The target is a DUF458 domain-containing protein from a Planctomycetota bacterium.

Target sequence: MWQTLTGDDVPDIAAAVRALCAGGGKAIHIGTDSKQRALSADYVTVIAVLDPGFGGRILYRRERAPRSRSLAEKLFREVALSLEAAGLLQQQGLEAVTVHVDANGDSKHESSRFVGALSGMVVGHGFHVRIKPEAWCATHVADSIAKDEMHRAA

Starting binder sequence: QKLRLYKIFENFKKFFRNKFKNLMKLIDLIDAKLEYSEDEDGDDKEKKDKYDKILDKEFDKFAKLGDKFDKLYKKFKRQ

A model of the two together, with the target as the first chain:
């Protein structure tokens, strides 16, 4: 179930995003991050609709899964969740979606060897892509929600 | 021609997307098998290690596919 930051349910995510985009000039950003625990992981997918000069609106979905077995599995599942969300919007005619990937291109980071595959998946699905350090929707927004217990999902 | 190269690129994108979809299904299948395993021989660690190796190979294949996509994309854009 998609939710607002105040905890209100959003049963039709595409309709909600379309309403937020009314009047034009809005930018849609999608990112996913996760909190890995001993036996499980909480994945948080964020849709941020930015209105230049007026701030932004955040919609998110929390999903539980088994703990990731590797960094690669974590990153691939995060991108899959972001692409699922982006695909829902695209199917309803919402375009110009930017997907953020929580991976760094700097070769000193383990994630760097997957950046080509992950960014290629995003571009291959027809979306714009951002990676670290510019992937604020994943590294900052989704991460903050994943760590925050104030709005626990069932 | 330019149209023929575009079709090759679009077909590669479709192939890449399908491979990714199947990888995510494989992850879900492995999660289900480990959850419902009734192996009375009792060594779930050996089974988990086997699945970890399978997934690592698939992720490595994807890293290599990603490198090919990036090279093709850059070659296409350089025109």
């Amino acid at each position: 179930m998609w939710q607002t930051l105040t905890g209100d349910d959003v049963p039709d995510i595409a309709a909600a995003v379309r309403a937020l985009c009314a009047g034009g000039g809005k930018a849609i950003h999608i990112g996913t991050d996760s909190k890995q625990r001993a036996l499980s992981a909480d994945y948080v997918t964020v849709i941020a609709v930015l209105d230049p000069g007026f701030g932004g609106r955040i919609l998110y979905r929390r999903e539980r899964a088994p703990r990731s077995r590797s960094l690669a599995e974590k990153l691939f599942r995060e991108v899959a969740l972001s692409l699922e969300a982006a695909g829902l919007l695209q199917q309803q005619g919402l375009e110009a979606v930017t997907v953020h990937v929580d991976a760094n291109g700097d070769s000193k980071h383990e994630s760097s060897r997957f950046v080509g595959a992950l960014s290629g998946m995003v571009v291959g699905h027809g979306f714009h892509v951002r990676i670290k350090p510019e992937a604020w929707c994943a590294t900052h927004v989704a991460d903050s929600i994943a760590k925050d217990e104030m709005h626990r999902a069932a | 021609q330019k149209l023929r190269l575009y079709k090759i690129f679009e077909n590669f994108k479709k192939f890449f997307r399908n491979k990714f979809k199947n990888l995510m299904k494989l992850i879900d299948l492995i999660d289900a098998k480990l959850e419902y395993s009734e192996d009375e021989d009792g060594d779930d660690k050996e089974k988990k290690d086997k699945y970890d190796k399978i997934l690592d190979k698939e992720f490595d294949k994807f890293a290599k596919l990603g490198d090919k996509f990036d090279k093709l994309y850059k070659k296409f854009k350089r025109q």

All structures and binding outcomes described here are computational predictions, not measurements.

Trial 1 introduces K45I, which is predicted to confer improved binding relative to the starting design. Position 45, in binder helix 2, makes no stable target contact as either lysine or isoleucine. Elsewhere, binder R17 now packs against target M121, and binder F62 against target A117. Any benefit is presumably indirect, since the contacts at position 45 do not explain it. This variant becomes the current lead.

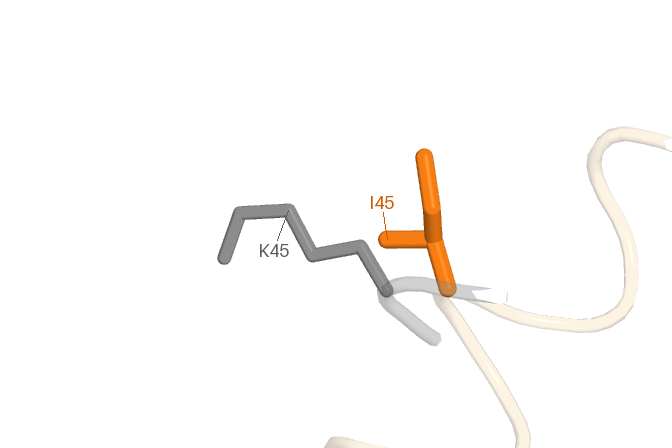
K45I, with the old side chain in gray and the new one in orange; target residues, blue in the close-ups, are too distant to appear here. Here and below, any dashes link polar atoms that lie close in one sampled model; only those that persist from model to model count as bonds in the text.

In trial 2, swapping in D70Y is expected to leave the design an about equally good binder. The helix 2 aspartate has no lasting target contact, whereas the tyrosine lies against target G116, S119, G120 and V123. Target R69 also changes partners, losing binder L55 while gaining packing from L34 and a salt bridge from D52. A larger footprint thus brings no clear advantage here, and the swap is not kept.

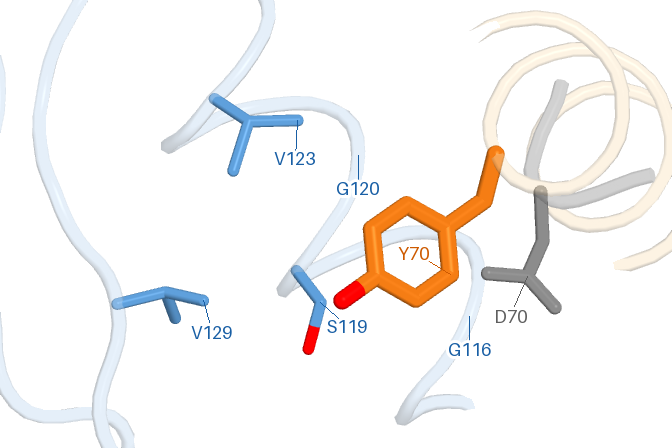
D70Y with target G116, S119, G120 and V123.

Engineered into the current lead in trial 3, L55V greatly loosens predicted binding. In the lead, this helix 2 leucine packs against R69 in a target loop; with valine, no reliable complex is obtained. Valine is shorter and, being β-branched, less suited to a helix. Since trial 2 loses the same contact without penalty, that contact alone does not account for the result. L55 stays.

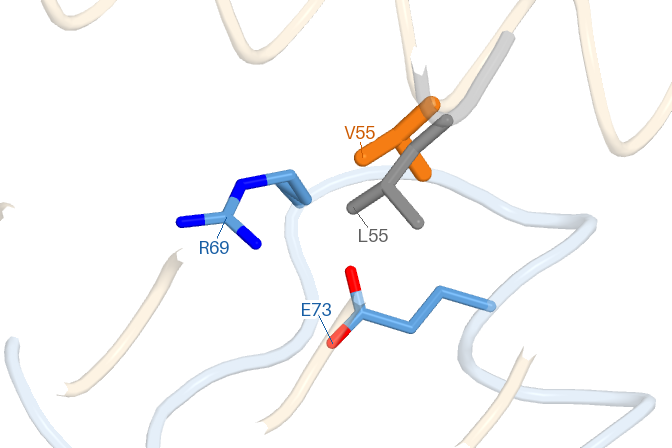
L55V with target R69 and E73.

In trial 4, modelled binding after F16L+F20N+F62G moves sharply downward, and the binder cannot be placed with confidence. In the lead, F16 and F20 of helix 1 and F62 of helix 2 converge on target M121. F16 also covers target A117 and G120, F20 covers F76 and A80, and F62 covers F76 and A117. Removing these rings probably dismantles the hydrophobic center of the interface, although the swaps cannot be judged separately. None is kept.

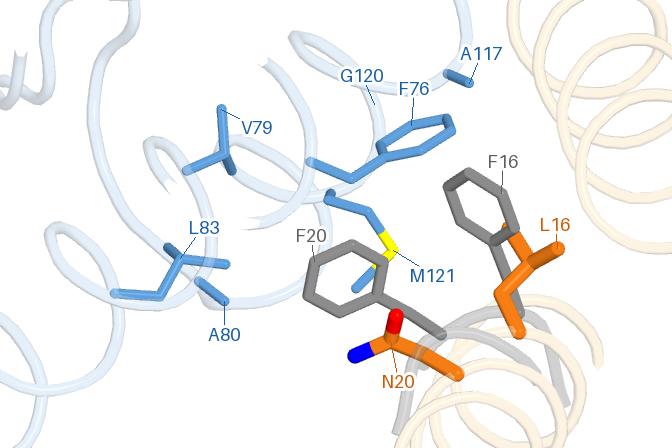
F16L and F20N, overlaid on the lead's pose, with target F76, A80, A117, G120 and M121.

Judged against the current lead, K13S+F62Y+F69Y (trial 5) confers greatly diminished predicted binding, with no dependable pose. In the lead, K13 of helix 1 rests on target G124, F69 of helix 2 on target G120, and F62 in the nonpolar patch around target M121. Serine shortens the first side chain, while the tyrosines may bury hydroxyl groups without hydrogen-bond partners. Any of these could be responsible, and all are dropped.

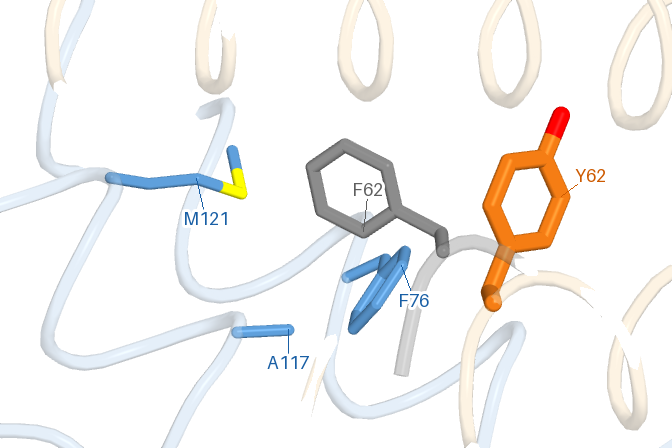
F62Y with target F76, A117 and M121.

In trial 6, swapping in F59L is predicted to leave a much weaker binder. The helix 2 phenylalanine spans A72, E73 and F76 on one target helix, whereas the leucine variant has no convincing bound arrangement. Leucine preserves hydrophobicity, so the size and flat face of the ring appear to matter. F59 is retained.

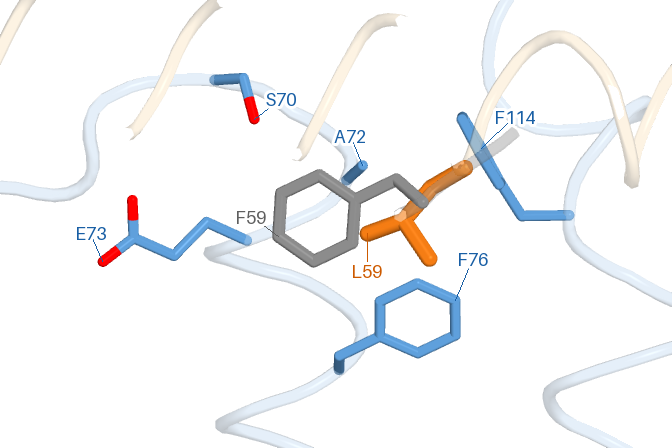
F59L, overlaid on the lead's pose, with target A72, E73, F76 and F114.

Introduced in trial 7, F69V markedly loosens modelled binding, and the position of the binder becomes uncertain. In the lead, binder F69 lies over target G120. Glycine has no side chain and leaves a shallow hollow on the helix surface, which a ring can cover but a short valine probably cannot reach. The lead is unchanged.

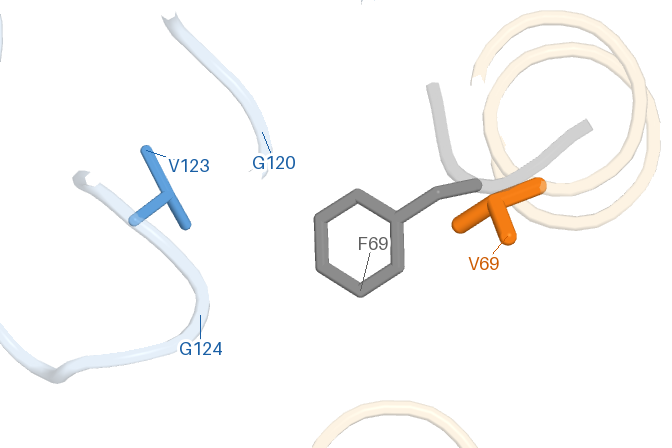
F69V, overlaid on the lead's pose, with target G120, V123 and G124.

In trial 8, predicted binding after R17M+I27W+L55D moves steeply downward, leaving no trustworthy complex. In helix 1 of the lead, R17 packs against target M121 and H125, and I27 against target E73. Tryptophan may be too bulky at position 27, and aspartate removes the nonpolar side chain at position 55, already sensitive in trial 3. The contribution of each swap is unresolved, and the set is discarded.

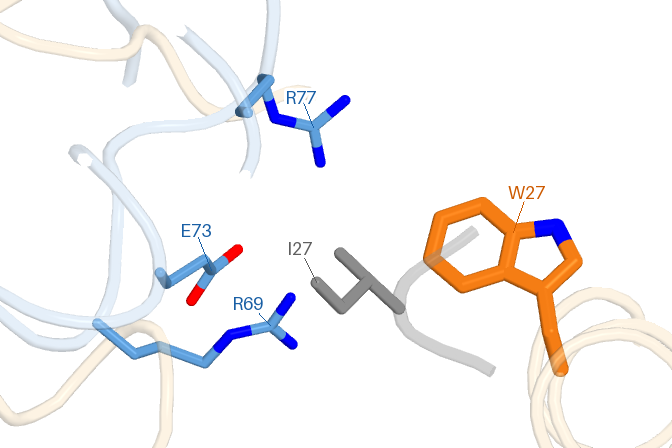
I27W, overlaid on the lead's pose, with target R69, E73 and R77.

Compared with the current lead, K13G+F59Y+F62I (trial 9) confers far poorer computed binding, without a well-defined pose. Glycine removes the side chain that meets target G124 and may destabilize binder helix 1. The other swaps alter rings that flank target F76, adding a hydroxyl to one and replacing the other with a smaller, branched group. Each is a plausible liability, and none is carried forward.

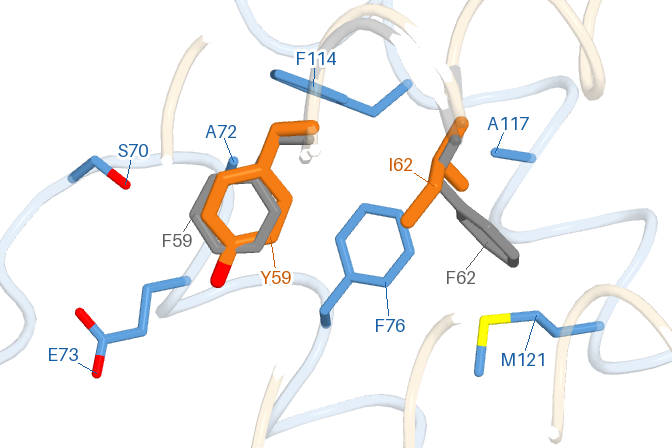
F59Y and F62I with target A72, E73, F76, A117 and M121.

In trial 10, swapping in R17Y+I27A+A63G is expected to give a far weaker binder, whose placement is unreliable. Tyrosine puts a rigid ring where a flexible arginine lies along target M121 and H125. The other swaps trim the side chains that meet target E73 and, from binder helix 2, target F114. Lost packing and a helix weakened by glycine are possible causes that this trial cannot distinguish. The lead stands.

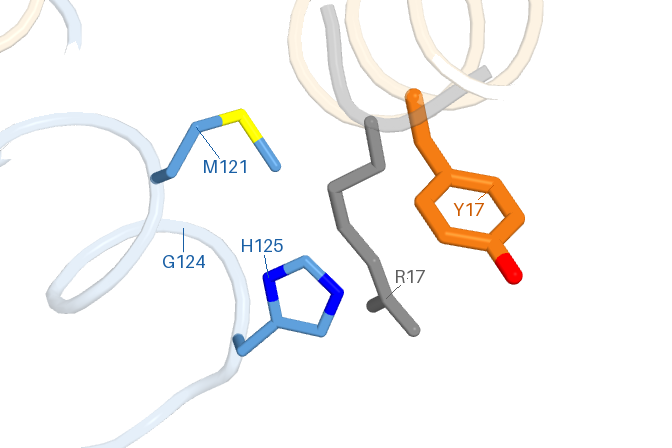
R17Y, overlaid on the lead's pose, with target M121, G124 and H125.

Engineered into the current lead in trial 11, F69I severely loosens predicted binding, again with no credible pose. Isoleucine is larger than the valine of trial 7, yet also fails to substitute for the ring over target G120. Both results suggest that this site needs a broad, flat side chain, or tolerates β-branching poorly. Binder F69 stays.

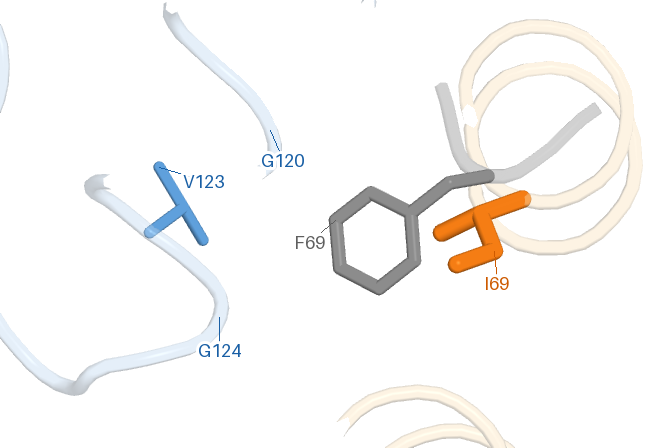
F69I, overlaid on the lead's pose, with target G120, V123 and G124.

In trial 12, modelled binding after R17I+I27L+D70Y moves upward. Binder I17 packs against target G124 and H125, where arginine met M121 and H125. Binder L27 keeps the contact with target E73 and adds R77, plausibly through the aliphatic stems of these charged residues. Binder Y70 covers target G116, S119, G120 and V123, while binder M24 loses target A80. Because D70Y alone is about neutral, the gain probably involves one or both helix 1 swaps, perhaps together with the tyrosine. All three enter the current lead.

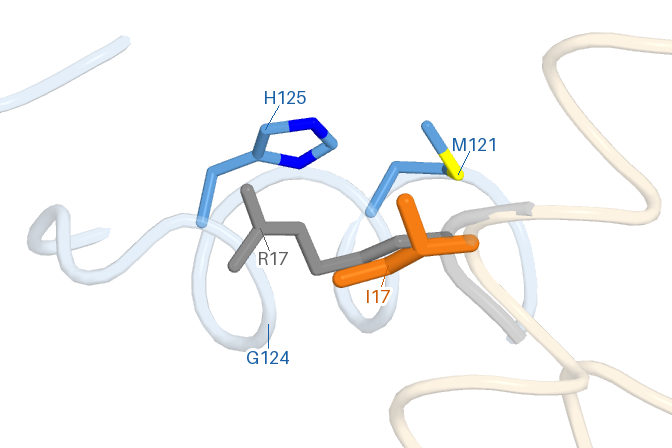
R17I with target M121, G124 and H125.

Judged against this new lead, F59L (trial 13) confers diminished predicted binding. This time the complex is interpretable: leucine retains target A72 and F76 but no longer reaches E73, and binder L55 loses target R69. New contacts from binder F20 to target H125 and from binder M24 to target A80 evidently do not compensate. The penalty is milder than in trial 6 but again favors the larger ring, which is retained.

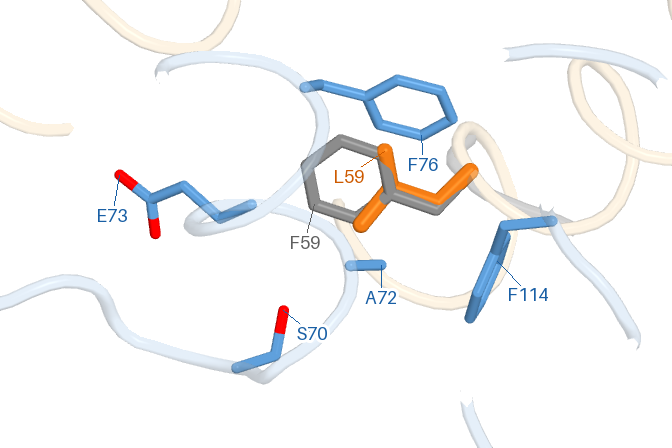
F59L with target A72, E73, F76 and F114.

In trial 14, swapping in Y73R is predicted to leave a much weaker binder. The helix 2 arginine keeps the tyrosine's contact with target V123 and adds a hydrogen bond to target S119. However, binder F69 loses target G124, and binder Y70 loses target G116 and S119. Y73 may therefore support the neighboring rings, a role for which an exposed hydrogen bond is a poor exchange. The swap is rejected.

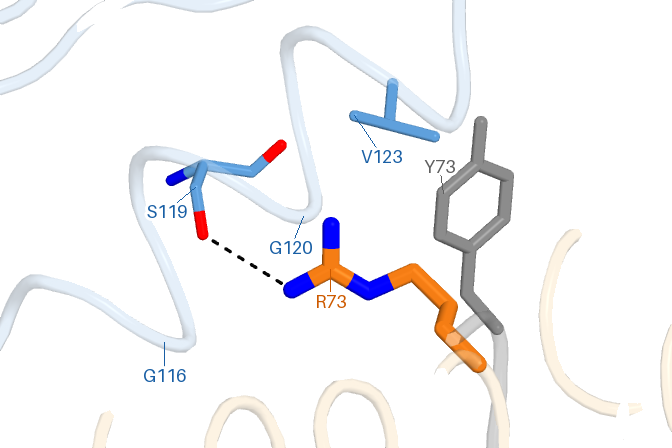
Y73R with target G116, S119, G120 and V123.

Built into the current lead in trial 15, I17L+L27F+D67N strongly loosens computed binding. Binder L17 meets the same target residues as isoleucine, and position 67 in helix 2 only grazes target R113, G116 and A117 before and after. Binder F27 adds target F76 to E73 and R77, binder M24 regains target A80, and binder L55 loses target R69. These modest changes do not explain so large a drop, though crowding at position 27 or the loss of negative charge near target R113 could contribute. The lead is unchanged.

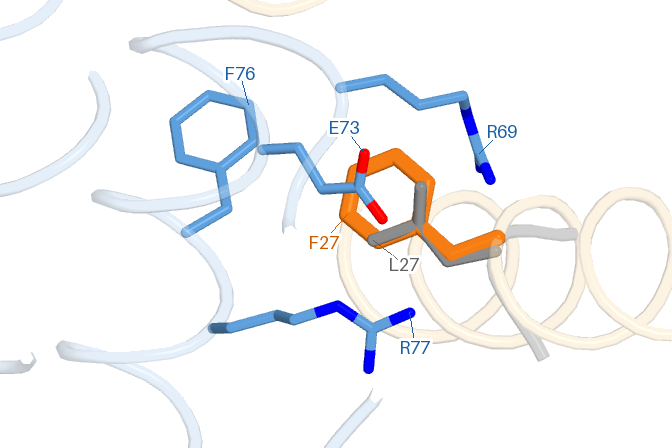
L27F with target R69, E73, F76 and R77.

In trial 16, predicted binding after F20Y+M24I+D31L, all in helix 1, moves far downward. Binder Y20 keeps the phenylalanine's contacts and adds target H125, but I24 only brushes target F76, against which methionine packs. L31 touches target R69 but forfeits the aspartate's salt bridges to R69 and R77, while also removing a like charge near target E73. Target R69 loses binder L55 and gains L34, K48 and a salt bridge from D52. Lost charge pairing and looser packing are plausible, inseparable causes, and no swap is kept.

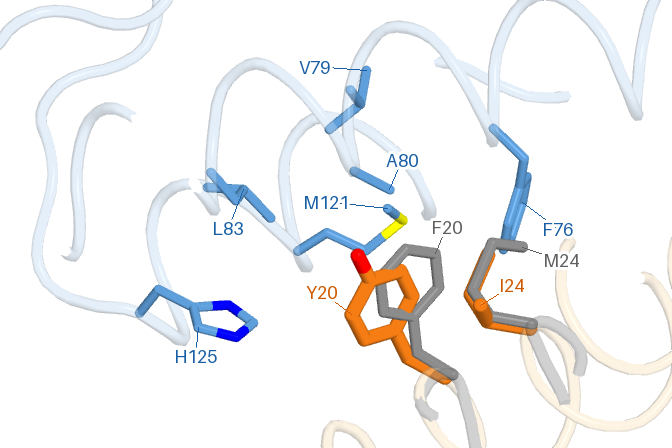
F20Y and M24I with target F76, A80, M121 and H125.

Judged against the current lead, A63V (trial 17) confers essentially no change in predicted binding. Valine packs against target F114 just as alanine does, and binder M24 recovers its contact with target A80. This helix 2 site appears to have room for a slightly larger nonpolar group without rewarding it. Alanine stays.

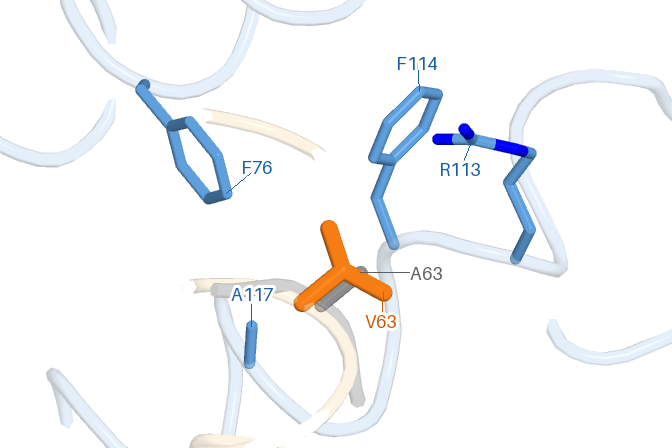
A63V with target F76, R113, F114 and A117.

In trial 18, swapping in F9Y+K13R+M24L, all in helix 1, is expected to leave a stronger binder. Binder Y9 skims target V123 and G124, where phenylalanine has no persistent contact. Binder R13 keeps the lysine's packing against target G124 and adds a hydrogen bond to its backbone. Binder L24 covers target A80 as well as F76, while binder F20 gains target H125 and binder L27 gains target F76. The hydrogen bond and fuller packing could both help, but neither is tested alone. This variant becomes the current lead.

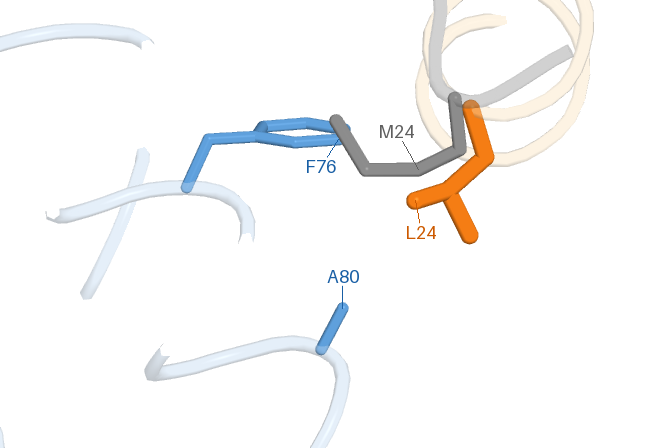
M24L with target F76 and A80.

Engineered into the current lead in trial 19, I30V+F59L+A63V loosens modelled binding. Position 30 in binder helix 1 remains marginal to target R69, and V63 still meets target F114. L59 trades target E73 for F114, and binder F20, L24 and L27 all lose target F76. The earlier single swaps make F59L the likeliest cause, although I30V is not tested separately. The set is not adopted.

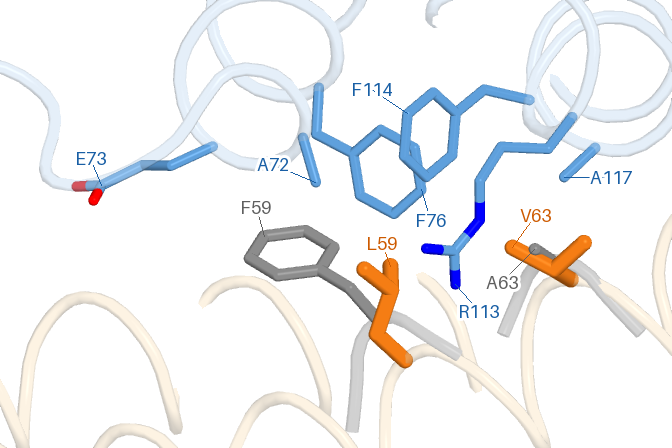
F59L and A63V with target A72, E73, F76, R113, F114 and A117.

The best design overall is that of trial 18, carrying F9Y+K13R+R17I+M24L+I27L+K45I+D70Y. Its interface is modelled with confidence, and it is predicted to bind far better than the starting design.

Final binder sequence: QKLRLYKIYENFRKFFINKFKNLLKLLDLIDAKLEYSEDEDGDDIEKKDKYDKILDKEFDKFAKLGDKFYKLYKKFKRQ

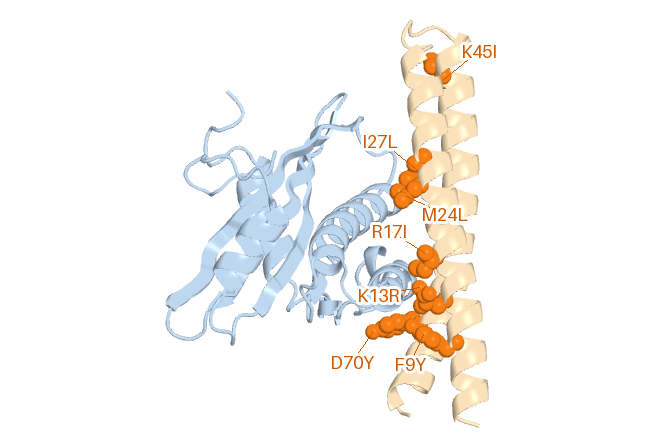
The final complex, with the target in pale blue, the binder in pale orange and the side chains that differ from the start as orange spheres.

The predictions favor a binder that covers the nonpolar surface around target F76 and M121 with aromatic rings. Binder F16, F20 and F62 form this center, although they are altered only in combination. Single swaps give firmer support for F59 against target A72, E73 and F76, for F69 over target G120, for Y73 beside target V123, and for L55 near target R69.

Around this core, the favored design has medium-sized aliphatic side chains: I17 at target G124 and H125, and L23, L24 and L27 around target F76. Alanine or valine suits position 63 opposite target F114. Polar contacts line the rim, where binder R13 hydrogen-bonds to the backbone of target G124, D28 and D31 pair with target R77, D31 also pairs with target R69, and D60 pairs with target R113. Away from the interface, isoleucine is preferred to lysine at binder position 45.

The predictions argue against smaller aliphatic residues at binder positions 59 and 69, valine at 55 and arginine at 73. Combinations that introduce glycine into the helices, add hydroxyls to the core rings, put an aromatic residue at 27 or remove the charge at 31 also fare poorly. Additional contacts alone do not ensure better predicted binding, particularly when existing packing is disturbed.